Recognition of a DUF3303 protein by an antibody Fv

A glutamate, followed directly by a proline, sits in a helical stretch of a bacterial DUF3303 domain-containing protein. This surface is the target of an antibody Fv. Every structure and binding change described here comes from computation, and none has been measured.

Target sequence: MPHYHITFTHSLENCMGVPNPDKEAMELWKQIEPNASDNNVKIEFFKMNPTEHKIFMLLEAEDYLDIEKTIGQCKKTGVFSITPVIDWSVGSKLNEE

Starting Fv: VH: QVQLQESGPGLVKPSETLSLTCTVSGFIVGEHVWHWVRQAPGKGLEWLGVIWTWGITRYNTPFTSRLTISVDTSKNQFSLKLSSVTAADTAVYYCARADDAALDHWGQGTLVTVSS VL: EIVLTQSPDFQSVTPKEKVTITCRASQSVRRRLHWYQQKPDQSPKLLIKHATELQSGIPSRFSGSGSGTDFTLTINSLEAEDAATYYCQQSVSSQKTFGQGTKLEIK

This is the structural model for those sequences.
Amino acid sequence: MPHYHITFTHSLENCMGVPNPDKEAMELWKQIEPNASDNNVKIEFFKMNPTEHKIFMLLEAEDYLDIEKTIGQCKKTGVFSITPVIDWSVGSKLNEE
Amino acid sequence: QVQLQESGPGLVKPSETLSLTCTVSGFIVGEHVWHWVRQAPGKGLEWLGVIWTWGITRYNTPFTSRLTISVDTSKNQFSLKLSSVTAADTAVYYCARADDAALDHWGQGTLVTVSS
Amino acid sequence: EIVLTQSPDFQSVTPKEKVTITCRASQSVRRRLHWYQQKPDQSPKLLIKHATELQSGIPSRFSGSGSGTDFTLTINSLEAEDAATYYCQQSVSSQKTFGQGTKLEIK
């Protein structure tokens, strides 16, 4: 089943860590777990580095559209990088005959 | 070693609120997804609801007006409240942990009887 | 609501036989179907997750197959300790449902 490595960053102007954080933005992020459940997406990890202003996820889904339905609501809060990935054990064997 | 343990009153009067607590050891309660499931005597399993790590809840549709699931991170517990109970709510209540929506750890269950 | 219908409701079985239990979903649940064993007066125990993945600590005589709407739990060589009620459960939506259960008894 396909895996997607996800990074997210926001500009300093859109930081949720400022005084009076944007509650609407936080509610969008809280929906990721229920959305993953609704769209058959497995969250392998969901981690943040607050000082670097980055969030990291590894998601497993059958279809890319399920990824969009899981996290897409959050795109107005910053910028995603979404990278399809495979296991090291599979990738390391691609050049073998 | 992981353990989930349900606790609460075994007898609840009709129209009152059923209140149960699941005490968790071996996991940090705020880092996992938790479910409640019940089983009426002689019947099958009935899913009640879920709470995700950020506190979002969803409940089985017939229970949405009566059911509350919450987490207490300071006590490493999560809980169930079911208001306005009737005899139909008599059941064994289980707490459980989900791993990608499969319920891989279960409490021992606690019987709650709703009776005058 | 996704309805899961198990077959049979009840089966009396002889040790060492192969046992097959089926679960049919009212609409596709893809591979998001899980199997549980519940012995009398005990909590359910996860056997198989995501249709085919054997849970850690579960004997290899248990296996699962299927996708979409038709799923099967197989016990290849039944042991006396396998007398229990078996439930399927779908997780394709947040509204989880269980099958009605299949009770296995030893002859």
């Amino acid at each position: 089943m396909p895996h997607y490595h996800i990074t997210f960053t926001h500009s300093l102007e859109n930081c949720m860590g400022v005084p009076n954080p944007d509650k609407e933005a936080m509610e969008l992020w809280k929906q990721i777990e229920p959305n993953a459940s609704d769209n058959n997406v497995k969250i392998e990890f969901f981690k943040m580095n607050p000082t670097e202003h980055k969030i990291f996820m590894l998601l497993e889904a059958e279809d890319y559209l399920d990824i969009e339905k899981t996290i897409g609501q959050c795109k107005k809060t910053g910028v995603f990088s979404i990278t399809p990935v495979i296991d090291w054990s599979v990738g390391s064997k691609l050049n073998e005959e | 070693q992981v353990q989930l343990q349900e606790s609460g009153p075994g007898l609840v009067k009709p129209s009152e609120t059923l209140s149960l607590t699941c005490t968790v050891s071996g996991f940090i309660v705020g880092e996992h997804v938790w479910h409640w499931v019940r089983q009426a005597p002689g019947k099958g399993l009935e899913w009640l609801g879920v709470i995700w790590t950020w506190g979002i809840t969803r409940y089985n549709t017939p229970f949405t007006s009566r059911l509350t699931i919450s987490v207490d991170t300071s006590k490493n517990q999560f809980s169930l409240k079911l208001s306005s109970v009737t005899a139909a709510d008599t059941a064994v209540y289980y707490c459980a942990r989900a791993d990608d929506a499969a319920l891989d750890h279960w409490g021992q269950g606690t019987l709650v009887t709703v009776s005058s | 609501e996704i309805v899961l219908t198990q077959s049979p409701d009840f089966q009396s079985v002889t040790p060492k036989e192969k046992v097959t239990i089926t679960c049919r979903a009212s609409q596709s649940v893809r591979r998001r179907l899980h199997w549980y064993q519940q012995k009398p007066d005990q909590s359910p125990k996860l056997l198989i997750k995501h249709a085919t993945e054997l849970q850690s600590g579960i004997p290899s005589r248990f296996s699962g197959s299927g996708s979409g709407t038709d799923f099967t739990l197989t016990i290849n060589s039944l042991e006396a300790e396998d007398a229990a009620t078996y439930y399927c459960q779908q997780s394709v939506s947040s509204q989880k449902t269980f099958g009605q259960g299949t009770k296995l008894e030893i002859k």

Binder residues carry H: for the heavy chain or L: for the light chain, and target residues have no prefix. Numbering is sequential along each chain. At the start, CDR-H2 lies along target Trp29, Lys30, Glu33, Pro34, Ser37 and Asp38. CDR-H3 meets the strand residue Lys42, while the light chain reaches Ser37, the loop residue Asn40, and Glu62 and Asp66. Each step modifies the incumbent, the best design so far, and its mutations are kept only if predicted binding improves.

1. H:W52I and L:K96N replace a CDR-H2 tryptophan resting on Glu33, Pro34 and Ser37, and a CDR-L3 lysine hydrogen-bonded to Ser37. Predicted binding is far looser than the incumbent's. The variant cannot be placed reliably on the target. Loss of the broad indole ring may be responsible, but the mutations are not separated.

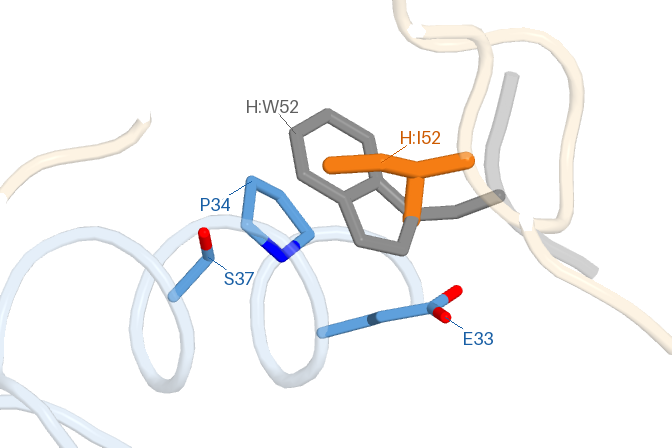
H:W52I beside target Glu33, Pro34 and Ser37, with the old side chain gray, the new one orange and target residues blue. Here and below, any dashes link polar atoms that lie close in one sampled model; the discussion ignores those that don't recur across predictions.

2. L:S93K changes a CDR-L3 serine that has no stable contact with the target. With it in place, the binder is predicted to match the incumbent. The lysine also finds no partner, which probably explains why its charge adds nothing.

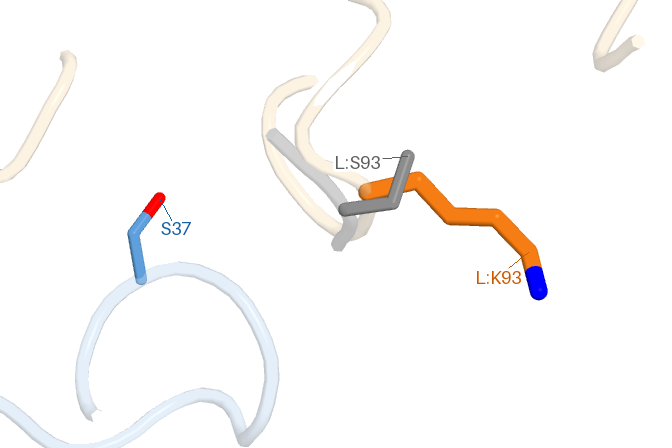
L:S93K, shown with target Ser37.

3. L:S94K alters the next serine, which only grazes Asp38. The computed effect on binding is favorable, and the variant becomes the incumbent. The lysine lies against Asp38, while H:Trp52 loses its packing with Ser37. Greater reach and a positive charge plausibly suit the acidic aspartate.

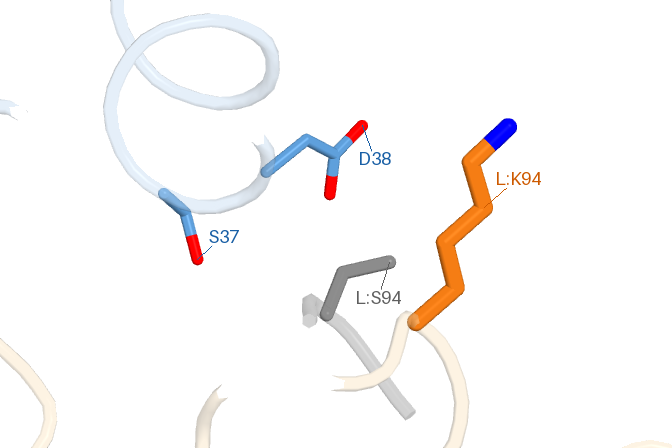
L:S94K near target Ser37 and Asp38.

4. H:W52H shrinks the ring covering Glu33 and Pro34, and L:S91K lengthens a CDR-L3 residue that brushes Ser37. In the model, this variant seems to bind less strongly than the incumbent. Histidine keeps both neighbors and hydrogen-bonds to Glu33, lysine meets Ser37 and bonds to its backbone, and H:Ile56 reaches Gln31. These gains do not explain the decline, although the cost of stripping water from polar groups might.

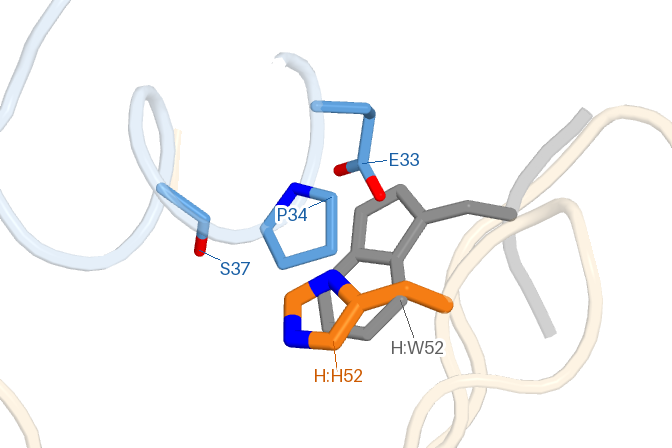
H:W52H with target Glu33, Pro34 and Ser37.

5. H:I56S replaces a CDR-H2 isoleucine lying against Lys30 and Pro34. Once it is introduced, predicted binding becomes neither tighter nor weaker. Serine stays on Pro34 and hydrogen-bonds to the Lys30 backbone, perhaps repaying the lost nonpolar contact.

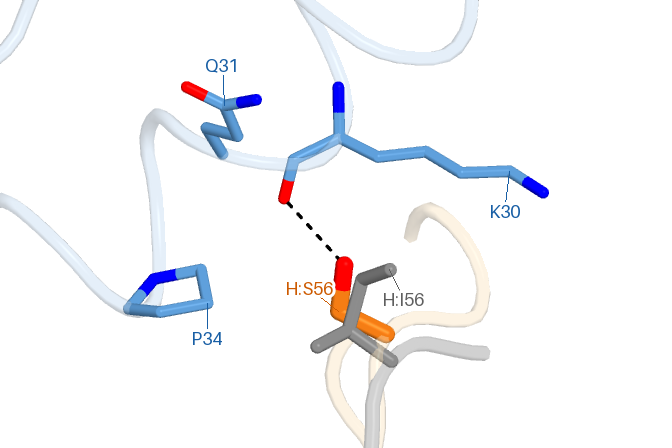
H:I56S beside target Lys30, Gln31 and Pro34.

6. H:R58K changes the CDR-H2 arginine that forms a salt bridge with Asp38, and L:V92I enlarges a CDR-L3 valine now skimming Asp38 and Asn40. The prediction classes the pair as strongly affinity-reducing. No dependable bound arrangement emerges. Lysine may lack the reach and hydrogen-bond geometry of arginine, or isoleucine may crowd the interface.

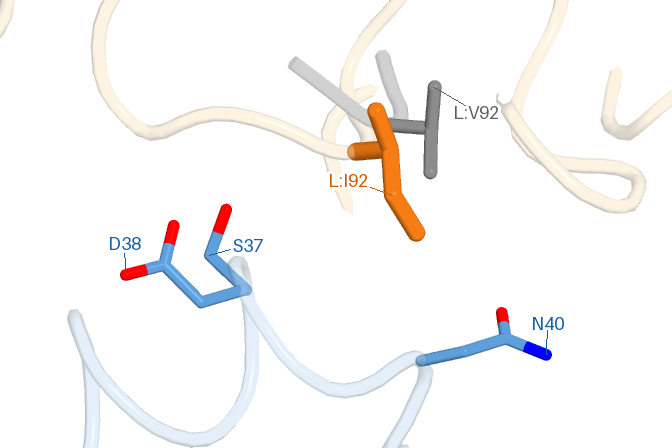
L:V92I with target Ser37, Asp38 and Asn40.

7. H:V33T puts a hydroxyl on a CDR-H1 residue in marginal contact with target Glu33. The binder is computed to be on par with the incumbent. Threonine makes no persistent contact, suggesting a peripheral position.

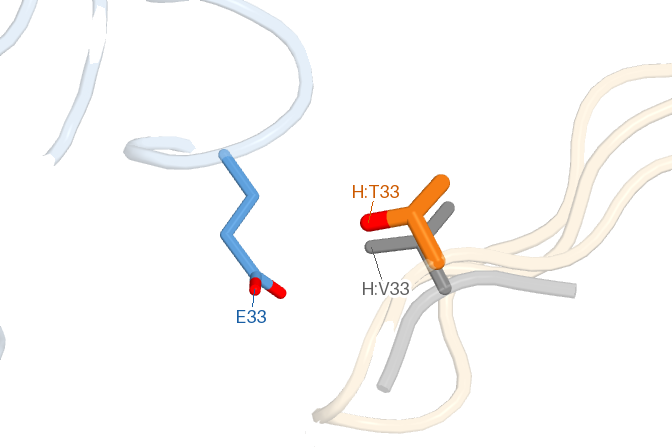
H:V33T, shown with target Glu33.

8. H:A101Q extends a CDR-H3 alanine that has no regular partner. With glutamine in place, the binder is expected to match the incumbent. The new side chain rests on Ser37 and hydrogen-bonds to it, but ordering a flexible residue may cost as much as the contact returns.

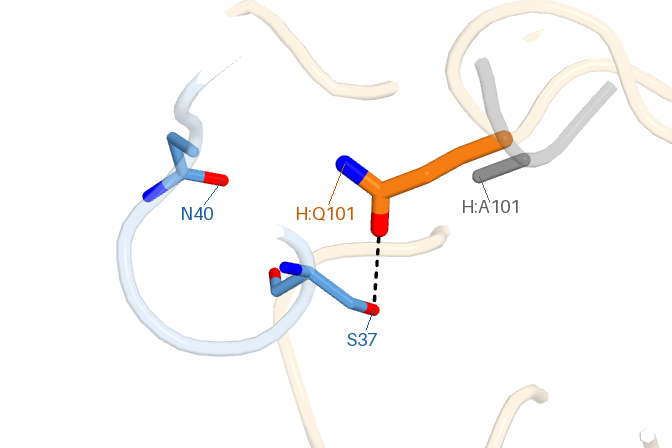
H:A101Q near target Ser37 and Asn40.

9. H:I56D puts an acid in place of the isoleucine on Lys30 and Pro34. The predicted effect is severely detrimental, and the binder's position becomes uncertain. Since serine is tolerated, lost bulk is an unlikely cause. A carboxylate is probably ill suited to the nearby backbone carbonyls and Glu33.

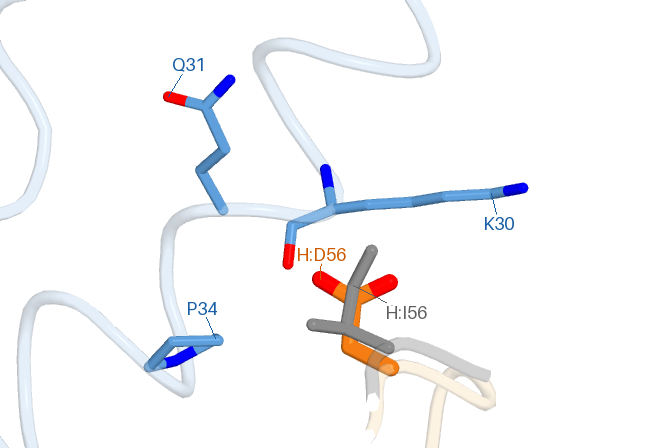
H:I56D with target Lys30, Gln31 and Pro34.

10. H:W52K, made alone, removes the indole from Glu33 and Pro34. The modelled variant appears to bind far less strongly than the incumbent and has no trustworthy placement. A thin, charged chain apparently cannot replace the flat aromatic surface, even beside a glutamate.

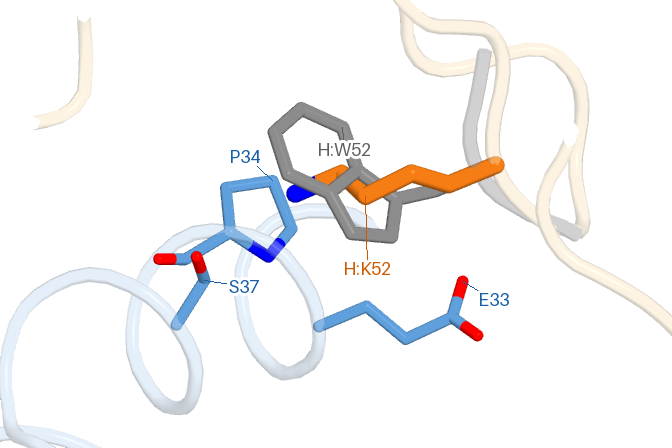
H:W52K laid onto the earlier design's pose, with target Glu33, Pro34 and Ser37.

11. H:W54M replaces another CDR-H2 tryptophan, which leans on Trp29 and Lys30 and makes a main-chain hydrogen bond to Glu33. Once it is introduced, predicted binding becomes tighter, and this variant takes over as incumbent. Methionine retains only the Lys30 contact, so the contacts do not account for the gain. A slimmer, flexible side chain may simply fit more easily.

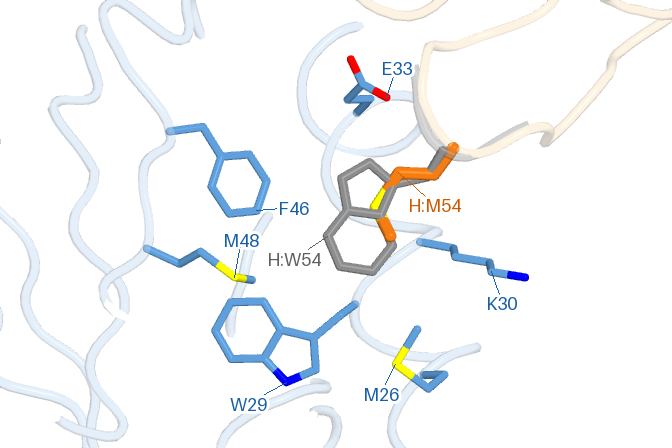
H:W54M among target Met26, Trp29, Lys30, Glu33, Phe46 and Met48.

12. H:I56T changes the isoleucine on Lys30 and Pro34, while H:A101Q again extends the unengaged alanine. The pair is classed as affinity-enhancing in the prediction, and both mutations are carried forward. Threonine touches Pro34 and hydrogen-bonds to the Lys30 backbone, and glutamine packs against and bonds to Ser37. H:Met54 now reaches Trp29, while L:Arg30 loses its salt bridge to Asp66. The new hydrogen bonds may act together, but neither mutation is tested alone in this background.

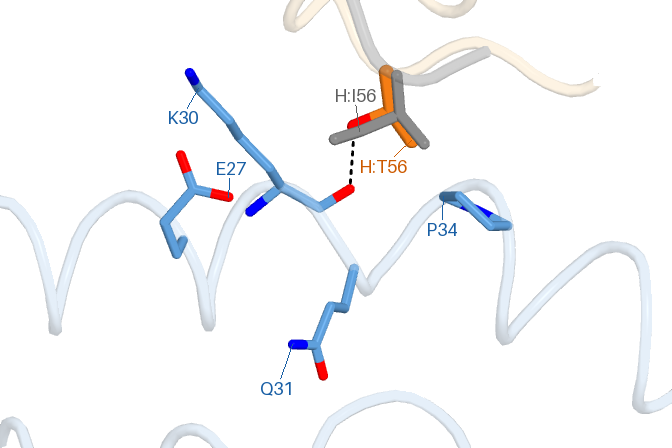
H:I56T beside target Glu27, Lys30, Gln31 and Pro34.

13. L:R32D reverses the charge of a CDR-L1 arginine that rests on and hydrogen-bonds to Asn40, and L:K96P replaces a lysine now only brushing Ser37. Binding is predicted to be looser than the incumbent's. Aspartate preserves the Asn40 contacts, proline has no lasting partner, and H:Gln101 loses its bond to Ser37. Either the charge reversal or a reshaped CDR-L3 could be the cause.

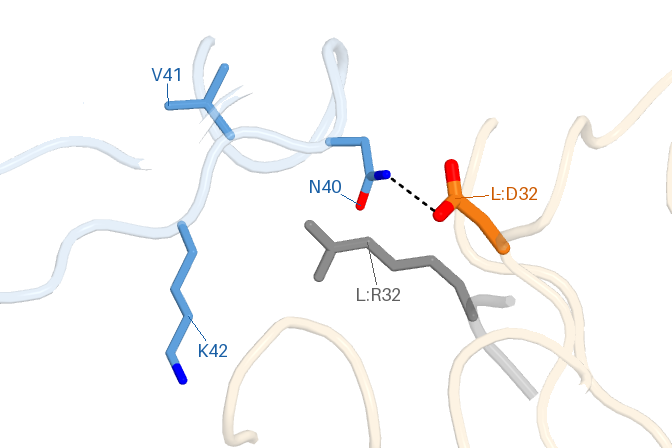
L:R32D with target Asn40, Val41 and Lys42.

14. H:R58V removes the arginine paired with Asp38. With valine in place, the binder is predicted to underperform the incumbent by a wide margin. Valine does not engage the target. L:Lys94 gains a salt bridge to Asp38 and contact with Pro34, but apparently cannot stand in for the arginine.

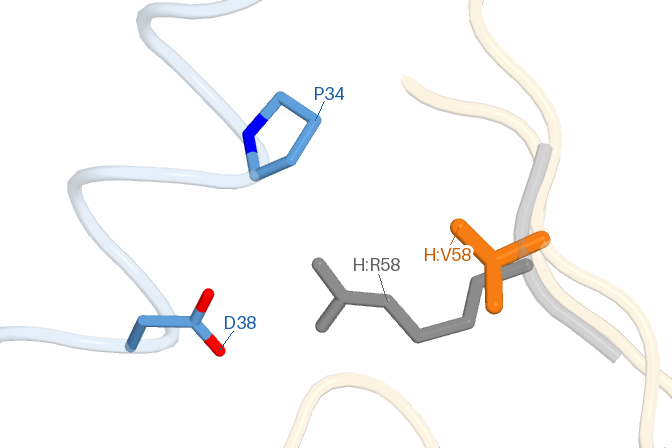
H:R58V near target Pro34 and Asp38.

15. H:Q101L exchanges the glutamine bonded to Ser37 for a nonpolar residue. The computed effect is neutral, so glutamine stays. Leucine scarcely meets Ser37, and L:Arg32 loses its packing with Asn40. The glutamine's hydrogen bond therefore seems dispensable.

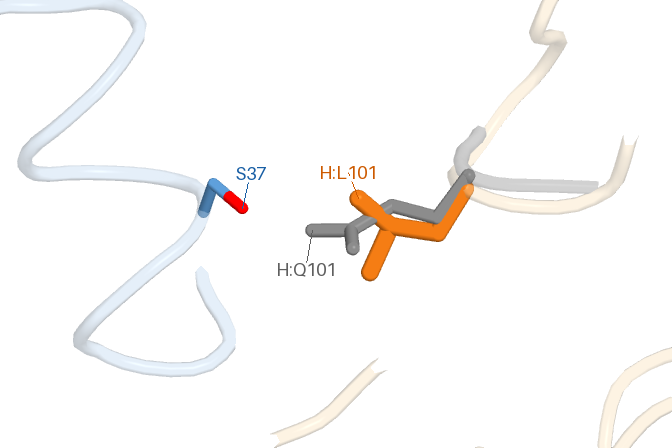
H:Q101L, shown with target Ser37.

16. H:V33P replaces the valine at the fringe of target Glu33. The modelled variant seems to bind about as strongly as the incumbent. Proline, like threonine, makes no sustained contact, which again suggests that little depends on this side chain.

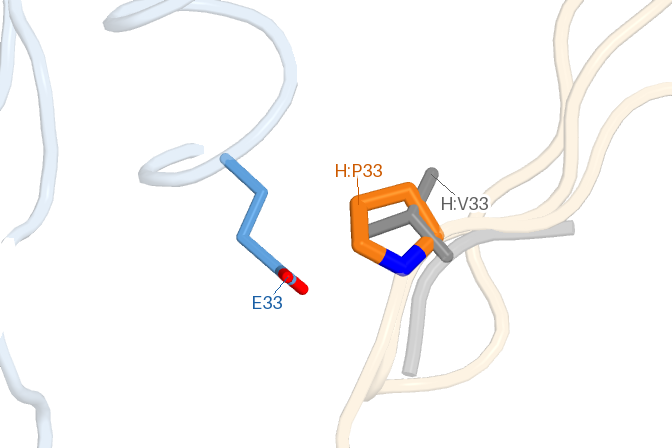
H:V33P, shown with target Glu33.

17. H:R58A truncates the arginine bridging to Asp38, and H:D100Q neutralizes a CDR-H3 aspartate lying against Lys42. Once both are introduced, predicted binding becomes far weaker. Alanine is out of contact, glutamine remains on Lys42, and L:Lys94 gains a salt bridge and a main-chain hydrogen bond to Asp38. The resemblance to step 14 points to the missing arginine, though H:D100Q may contribute.

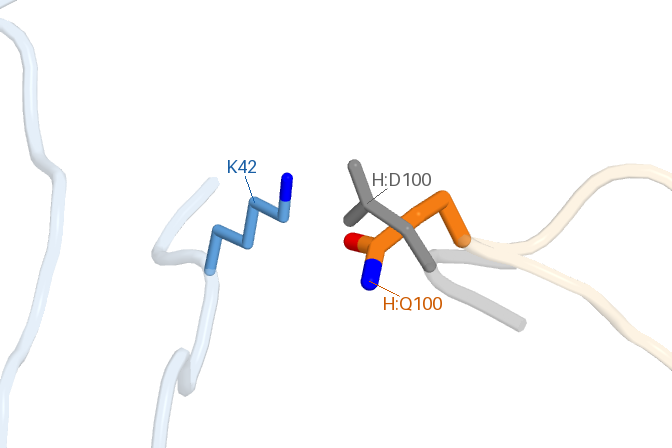
H:D100Q beside target Lys42.

The best design overall is that of step 12, carrying L:S94K, H:W54M, H:I56T and H:A101Q. Its predicted binding is far better than that of the starting Fv, and its interface is modelled with moderate confidence.

Final Fv: VH: QVQLQESGPGLVKPSETLSLTCTVSGFIVGEHVWHWVRQAPGKGLEWLGVIWTMGTTRYNTPFTSRLTISVDTSKNQFSLKLSSVTAADTAVYYCARADDQALDHWGQGTLVTVSS VL: EIVLTQSPDFQSVTPKEKVTITCRASQSVRRRLHWYQQKPDQSPKLLIKHATELQSGIPSRFSGSGSGTDFTLTINSLEAEDAATYYCQQSVSKQKTFGQGTKLEIK

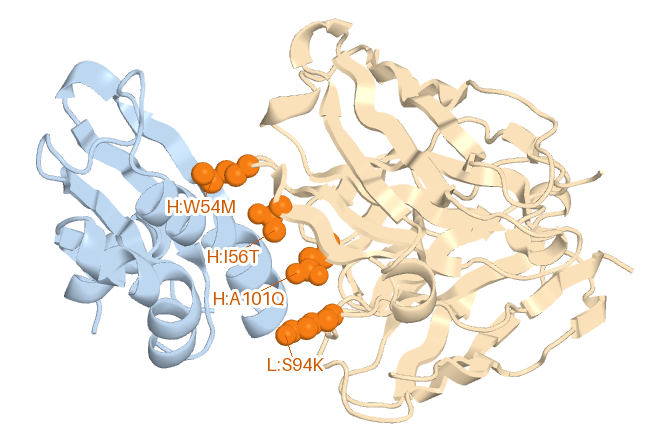
The whole final complex, with the target pale blue, the binder pale orange and side chains that differ from the start as orange spheres.

The predictions favor a binder that holds the target's helical face with CDR-H2. Its core is tryptophan at H:52 over Glu33 and Pro34, and arginine at H:58 paired with Asp38. H:Thr53 hydrogen-bonds to Glu33, though no step varies it. Flexible methionine is preferred to tryptophan at H:54, a small hydroxyl-bearing residue suits H:56 beside the Lys30 backbone, and lysine at L:94 adds support at Asp38. The CDR-L1 arginines cover Asn40, while H:33, H:101 and L:93 tolerate the substitutions tried.

The predictions disfavor giving up the indole at H:52, placing an acid at H:56, shortening H:58, and combining an acid at L:32 with proline at L:96. They also caution against judging a mutation by its new hydrogen bonds, which here accompany gains, losses and ties alike.